Fitting a minibinder to a GrpB family protein

A phenylalanine on a helix of our target, a GrpB family protein, makes a good landmark. It belongs to a hydrophobic patch bordered by charged residues, and our 65-residue minibinder lays its tail across it. Nothing here is measured in a laboratory: every structure and every outcome is a computer prediction.

Here is the target: MKFLSPDKYQQHCNARFDYYLIQVGRLLPTARVEHVGSSSIPGTISKGDLDILVGVEAHELEASVRVLLTLGFQEKKNTLRTRELCMLESTSEDVAFQVVAIGSEFECFLGFRDRLRAFPDLVIQYNELKKSCEGLSHDEYREKKSTFIEHVLTQALIG

And here is the starting binder: ETPEELAERLRRELRRLARARRERRRRRRRRDDDDDDDDDEEIDRRLRAAIRAWAKLLVYVFDFP

Modelled complex:
Amino acid sequence: MKFLSPDKYQQHCNARFDYYLIQVGRLLPTARVEHVGSSSIPGTISKGDLDILVGVEAHELEASVRVLLTLGFQEKKNTLRTRELCMLESTSEDVAFQVVAIGSEFECFLGFRDRLRAFPDLVIQYNELKKSCEGLSHDEYREKKSTFIEHVLTQALIG
Amino acid sequence: ETPEELAERLRRELRRLARARRERRRRRRRRDDDDDDDDDEEIDRRLRAAIRAWAKLLVYVFDFP
């Protein structure tokens, strides 16, 4: 894995988020649109991708997905797909939508983001974990990442 | 078990354990009962295990951002 410092990528991701906020807001005016993932957390190193949560009512999820495809997105292969969750990826840039049902456990992306925004020591820990994975496989990174996510979510729910 | 079935099972488990934790914490505030402390630790242990499984699912199957 190779990670960029925030000054190399976050301004660009913020600008692209603002663009998609407008486009999604026009197509899905009642949707909850949120900047999530590493690019939404100041000071975080990242590979530079943009992740956007799109929260809709569960009964609207399938129709909302079809609408979002018109922005040049496709369903992401080999990801979890349920009645409450659909992952989309752009065909032209490193941008993903996490389409989730409002009120579902898939809103945990927001909880993770919010804790790291509030606790700079967690950002330091996350960056150190990521640095320890430079040159390693994606699977090795994913294993360490899952342990960190468990730590953060456990603090939010139990601590 | 498919990833989708696992996700639904873990979702239900997380909801049940979170609810049980809230109920036991509410009862403990009204009453001081040492046996409730041991049950709270067991609920927290099970909740941590469920969160661990959920976090792995999110990363490996969902590509958690």

That landmark is the target's Phe109. The binder's second helix runs along the target's Arg142 to Ile158 before ending in the short tail, while its first helix reaches the target's Leu80 and Glu105. A script chooses mutations in the binder, and each candidate is built on and compared with the best design so far, which we call the template.

We begin with Ala55Met in the second helix, where alanine sits against the target's Ile149 and Glu150. Computed binding goes down. The candidate cannot be placed reliably on the target, perhaps because methionine needs more room than the facing helices leave.

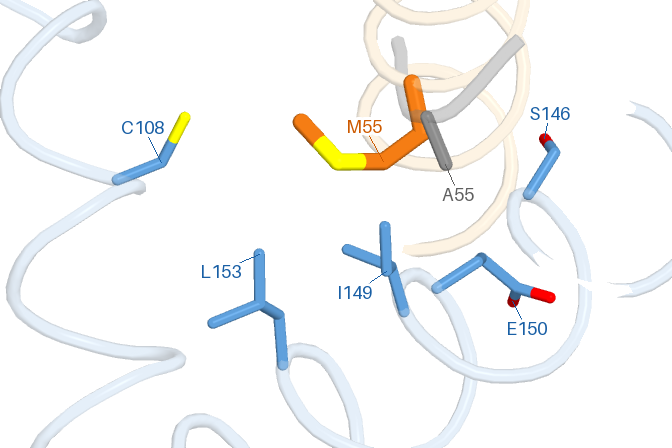
Ala55Met near Ile149 and Glu150, with the old side chain gray, the new one orange and target residues blue. Dashes in these pictures mark polar contacts in a single prediction; a bond that most other predictions lack is treated as absent in the text.

Next come Glu4Lys, Asp44Gln and Asp63Ile. Glu4, in the first helix, touches the target's Leu80; Asp44, in the second, has no regular partner; and Asp63, in the tail, forms a salt bridge with the target's Lys76. Computed binding falls sharply. No dependable complex emerges, and although isoleucine cannot keep that bridge, we cannot assign the blame.

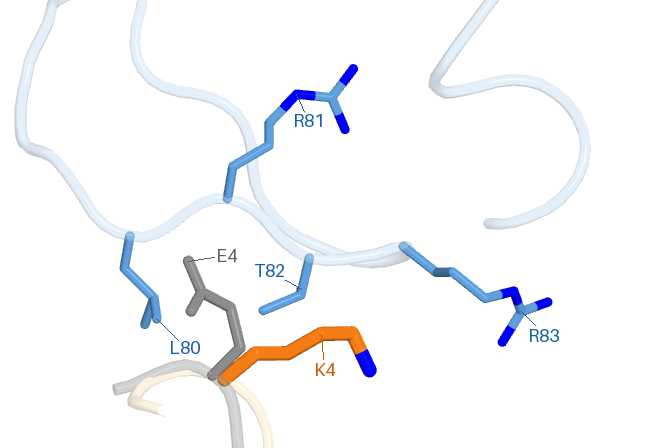
Glu4Lys, overlaid on the template's pose, near the target's Leu80 and Arg83.

Now take Phe64Ile. This tail phenylalanine nestles among the target's Phe109, Phe112 and Ile149, and its backbone hydrogen-bonds to Lys145. Computed binding drops. Isoleucine keeps Phe109 and the hydrogen bond and picks up the target's Met87, but loses Phe112 and Ile149. A shorter, branched side chain probably cannot span the pocket.

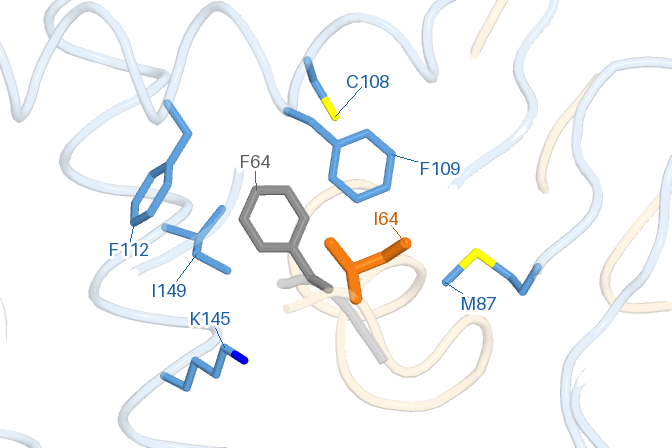
Phe64Ile among the target's Met87, Phe109, Phe112 and Ile149.

Ala7Met and Pro65Tyr alter opposite ends of the binder. Ala7 touches the target's Leu80, and Pro65 rests on the target's Gly37, Asp51 and Phe109. The pair lowers computed binding and leaves the binder's placement uncertain. Either larger side chain could be crowding its neighbours.

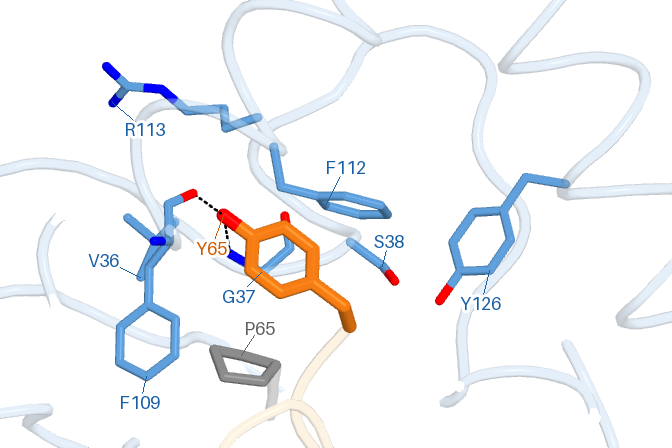
Pro65Tyr near the target's Gly37, Phe109 and Phe112.

Asp63Gln removes the charge that pairs with the target's Lys76. Computed binding holds about level, so the template stays. Glutamine leans on the target's Thr79 instead, suggesting that the salt bridge is replaceable.

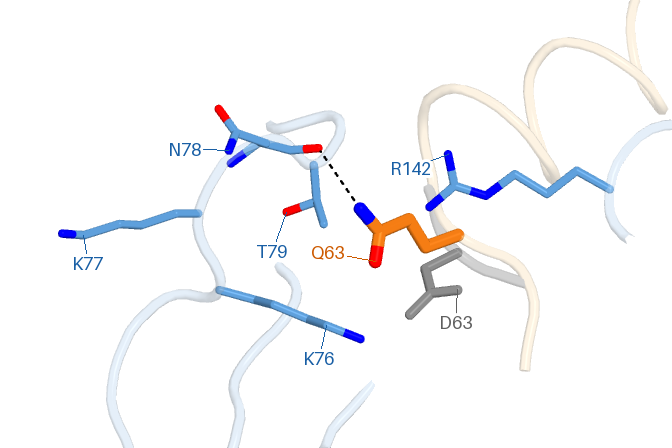
Asp63Gln beside the target's Lys76 and Thr79.

Phe64Ile returns to the aromatic pocket, now with Lys56Pro, which replaces a second-helix lysine paired with the target's Glu143. Computed binding goes far down, and no trustworthy arrangement is found. Since Phe64Ile alone costs less, proline probably adds damage, as we might expect from a residue that interrupts a helix's hydrogen bonds.

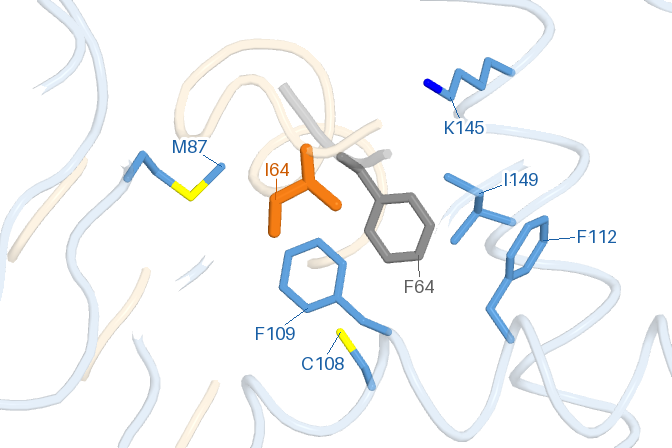
Phe64Ile with the target's Phe109, Phe112 and Lys145.

Ala18Gln changes a first-helix residue that has no consistent contact with the target. Computed binding goes up, and this candidate becomes the template. Glutamine only grazes the target's Leu157, which hardly explains the gain. A resettling elsewhere may matter: the binder's Leu58 gains the target's Phe106 and Phe109, while the binder's Phe62 trades Met87 and Phe109 for Thr82.

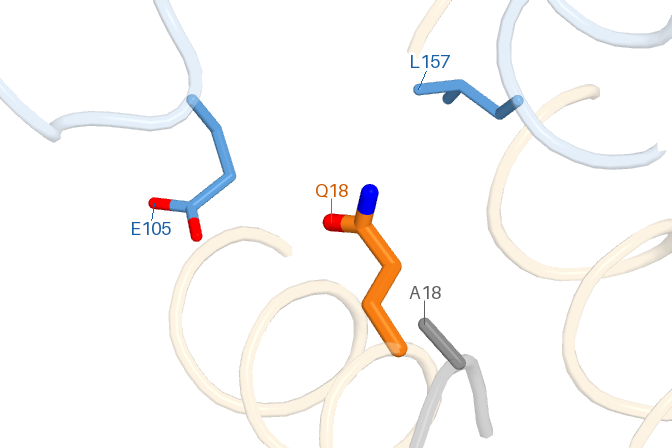
Ala18Gln near the target's Glu105 and Leu157.

On this template we try Gln18Tyr, Trp54Ala and Leu58Ala. Gln18 has its light touch on Leu157; in the second helix, Trp54 covers the target's Glu105 and Phe106, and Leu58 meets Phe106, Cys108 and Phe109. Computed binding declines. The binder shifts, tyrosine finds no lasting partner, Ala54 just brushes Cys108, and Ala58 retains only Phe109. Lost hydrophobic bulk is a plausible cause, though the mutations are not separated.

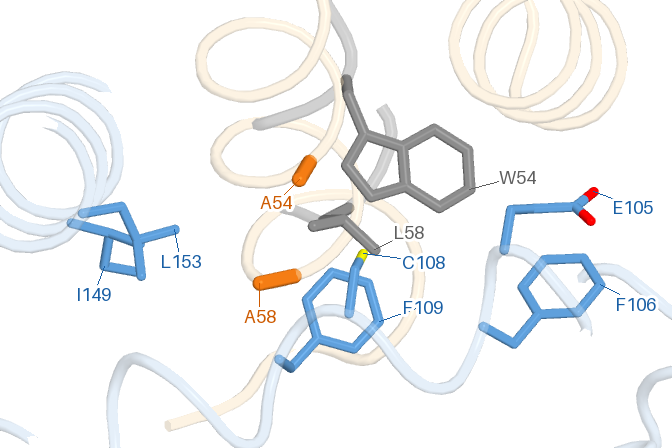
Leu58Ala and Trp54Ala facing the target's Glu105, Phe106, Cys108 and Phe109.

Phe64Tyr adds a hydroxyl to the ring lying among the target's Phe109, Phe112 and Ile149. Computed binding plunges. The ring keeps those neighbours and even hydrogen-bonds to the backbone of the target's Cys108, but the binder's Leu58 loses Phe106 and Phe109. Accommodating a polar group here may cost more than the new bond returns.

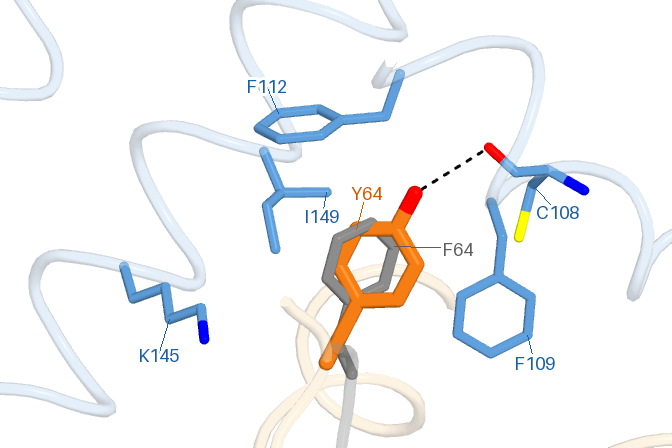
Phe64Tyr among the target's Cys108, Phe109, Phe112 and Ile149.

What about Trp54Phe, a change of ring over the target's Glu105 and Phe106? Computed binding goes down steeply. Phenylalanine holds only Phe106, and the binder's Leu58 slips off Phe109. Tryptophan's broad ring seems both to cover the target and to support the packing next door.

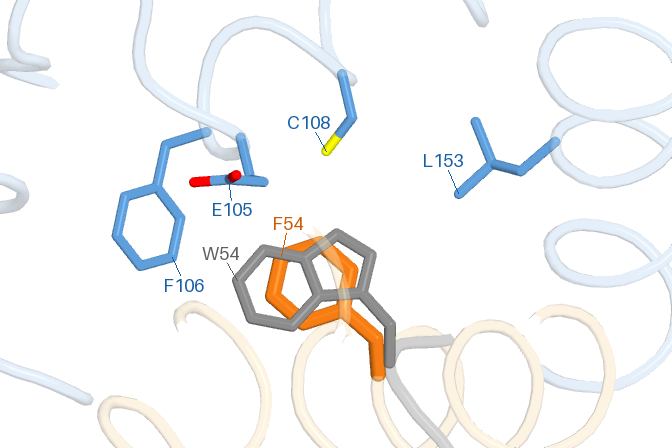
Trp54Phe against the target's Glu105 and Phe106.

Leu47Ile, Ala55Met and Lys56Gln all lie in the second helix. On the target, Leu47 meets Ile158, Ala55 meets Ile149 and Glu150, and Lys56 now just skims Ser146. We see a large fall in computed binding, with no reliable structure to inspect. Crowding by methionine is again a suspect, but its companions may contribute.

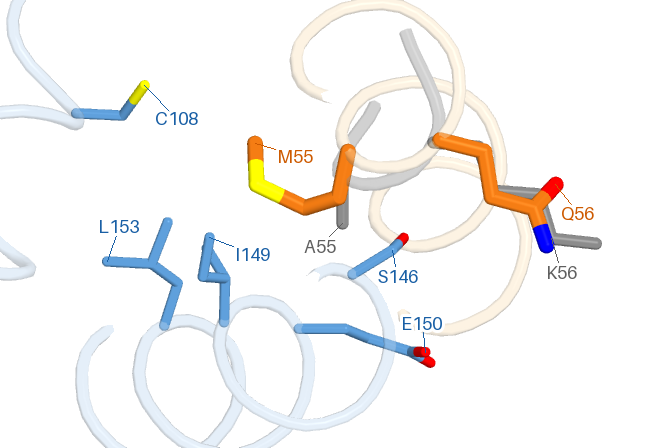
Ala55Met and Lys56Gln near the target's Ser146, Ile149 and Glu150.

In the first helix, we pair Glu4Arg with Arg11Ala. Glu4 lies on the target's Leu80, while Arg11 forms a salt bridge with the target's Glu84 and touches Glu105. Computed binding rises, and both mutations join the template. Arg4 reaches the target's Thr82 as well as Leu80, despite the like charge of Arg83 nearby. Ala11 still touches Glu105, and the binder's Gln18 now hydrogen-bonds to that glutamate and settles against Leu157. The helix may fit more snugly, though neither mutation can claim the credit alone.

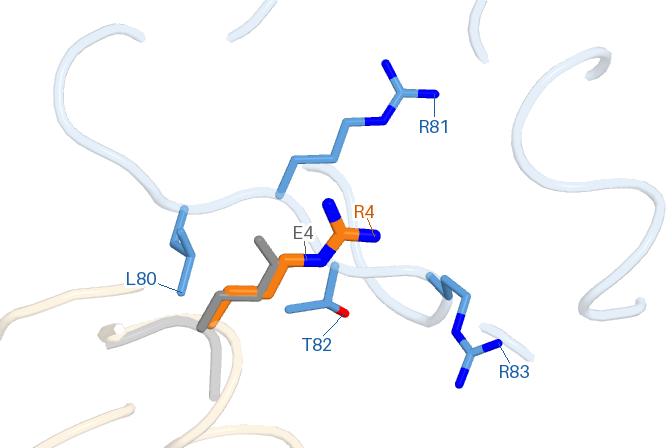
Glu4Arg beside the target's Leu80, Thr82 and Arg83.

Arg48Gln and Arg52Met remove positive charges from the second helix. Arg48 rests on the target's Ile158, and Arg52 makes a salt bridge with the target's Glu150. Computed binding goes down. Gln48 hydrogen-bonds to Glu150 and touches the target's Thr154, while Met52 stays against Glu150. These neutral contacts may not make up for the lost charge pair.

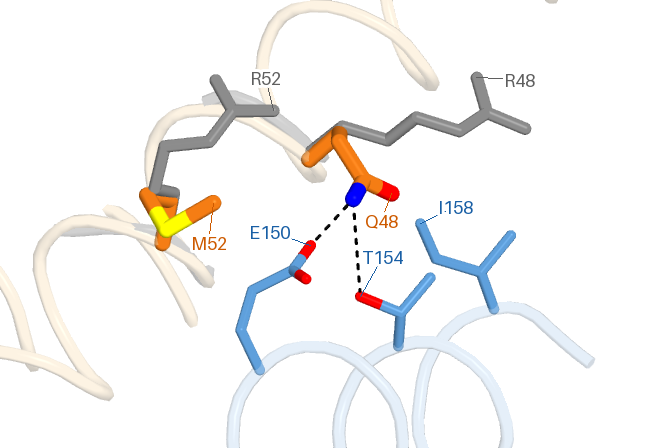
Arg48Gln and Arg52Met along the target's Glu150, Thr154 and Ile158.

Consider Ala11Glu, Asp44Asn and Leu47Tyr. Ala11 touches the target's Glu105, and Leu47 lies against the target's Ile158, which Asp44 only brushes. Computed binding drops a long way. Glu11 hydrogen-bonds to the backbone of Glu105 but sits near the target's negative Glu84. Asn44 has no stable partner, Tyr47 moves to the target's Leu157, and the binder's Arg21 lets go of Ile158. Both repulsion and that lost grip could contribute.

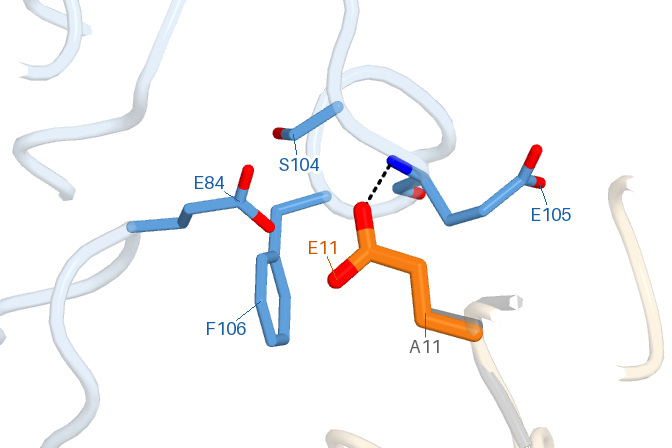
Ala11Glu near the target's Glu84 and Glu105.

Pro3Met and Phe62Ile both change residues touching the target's Leu80. Phe62, at the end of the second helix, also meets the target's Thr82, Leu85 and Phe106. Computed binding is essentially unchanged, and we keep the template. Met3 stays on Leu80, and Ile62 exchanges Thr82 for Met87, so position 62 apparently can do without a ring.

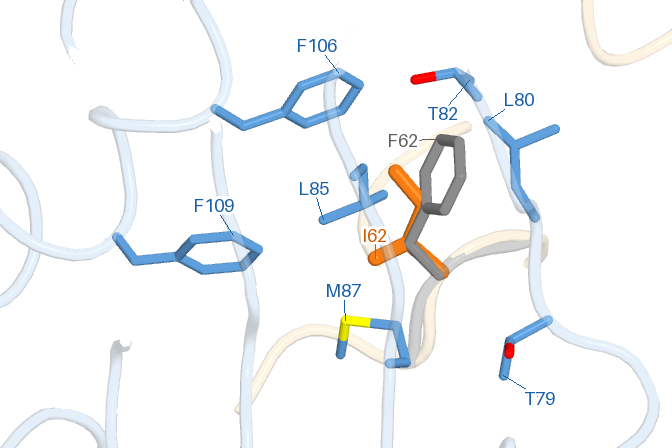
Phe62Ile among the target's Leu80, Leu85, Met87 and Phe106.

Tyr60Phe, Val61Glu and Phe62Val rewrite that same helix end. Tyr60 lies on the target's Arg142 and hydrogen-bonds to Glu143, Val61 holds the target's Leu80 by packing and a backbone hydrogen bond, and Phe62 has the neighbours we just saw. Computed binding goes up, and all three enter the template. Phe60 lies against Arg142 and Glu143, Glu61 keeps only the backbone bond, and Val62 meets the target's Leu80, Leu85, Met87 and Phe109. The binder's Leu57 also reaches Leu80. Better overall packing is a possible reason, but we cannot single out one mutation.

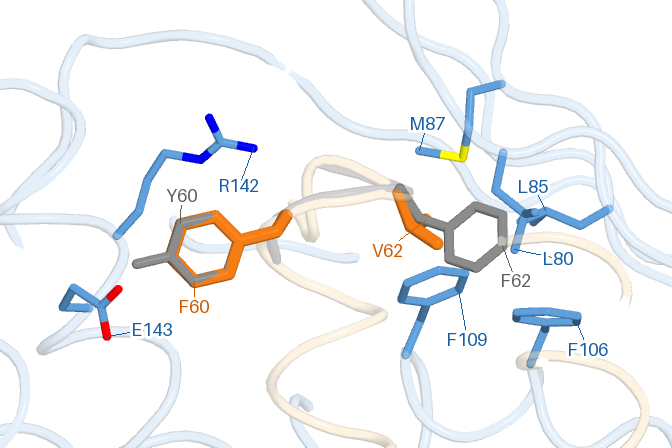
Phe62Val and Tyr60Phe with the target's Leu85, Met87, Phe109, Arg142 and Glu143.

Now we combine Pro3Ala, Arg16Glu and Lys56Arg. Pro3 grazes the target's Leu80, Arg16 has no regular contact, and Lys56 skims the target's Ser146. Computed binding stays about the same, and the template stands. Ala3 and Glu16 find nothing new, while Arg56 forms a salt bridge with the target's Glu143, perhaps too exposed to water to add much.

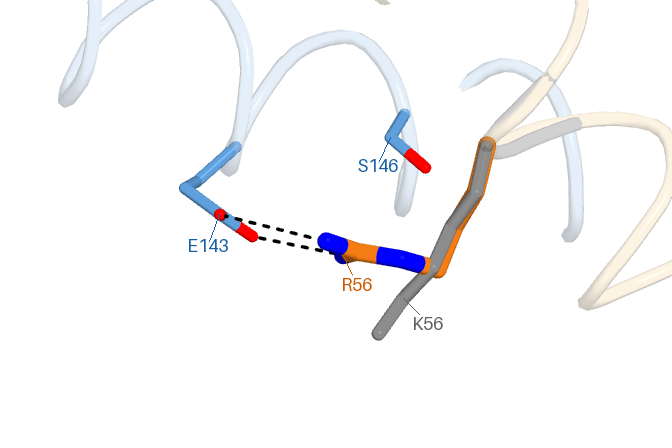
Lys56Arg near the target's Glu143 and Ser146.

Our best design therefore carries Glu4Arg, Arg11Ala, Ala18Gln, Tyr60Phe, Val61Glu and Phe62Val. Its computed binding is far above that of the start, and its interface is predicted with confidence.

Here is its sequence: ETPRELAERLARELRRLQRARRERRRRRRRRDDDDDDDDDEEIDRRLRAAIRAWAKLLVFEVDFP

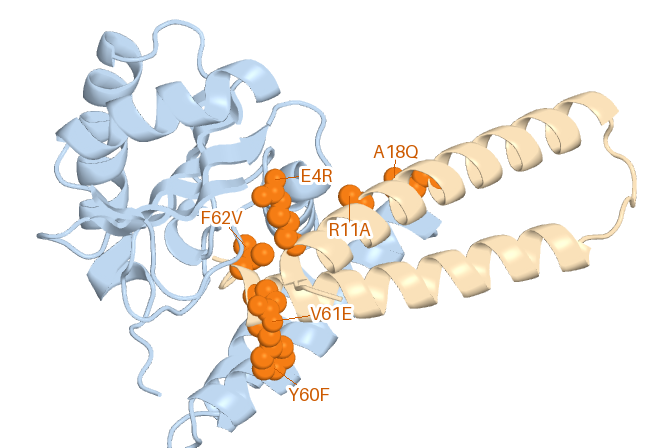
The final complex, with the target pale blue, the binder pale orange and side chains that differ from the start as orange spheres.

So what does this target want? At the core, the predictions favor phenylalanine at binder position 64, among the target's Phe109, Phe112 and Ile149, and tryptophan at 54, over Glu105 and Phe106. The binder's Leu58 appears to support them, and position 62 accepts several hydrophobic side chains, with valine in the best design. Beside it, Phe60 lies along the target's Arg142, and the backbone at 61 bonds to the target's Leu80.

Around that core, the predictions favor a small alanine at binder position 55 and glutamine at 18. With less certainty, because the mutations come in groups, they favor arginine at 4 with alanine at 11, and arginine at 52 opposite the target's Glu150. They argue against isoleucine or tyrosine at 64, a smaller ring at 54 and methionine at 55, and probably against proline at 56 or a negative charge at 11. A new hydrogen bond or salt bridge does not by itself ensure higher computed binding, so preserve the fit of the hydrophobic core first.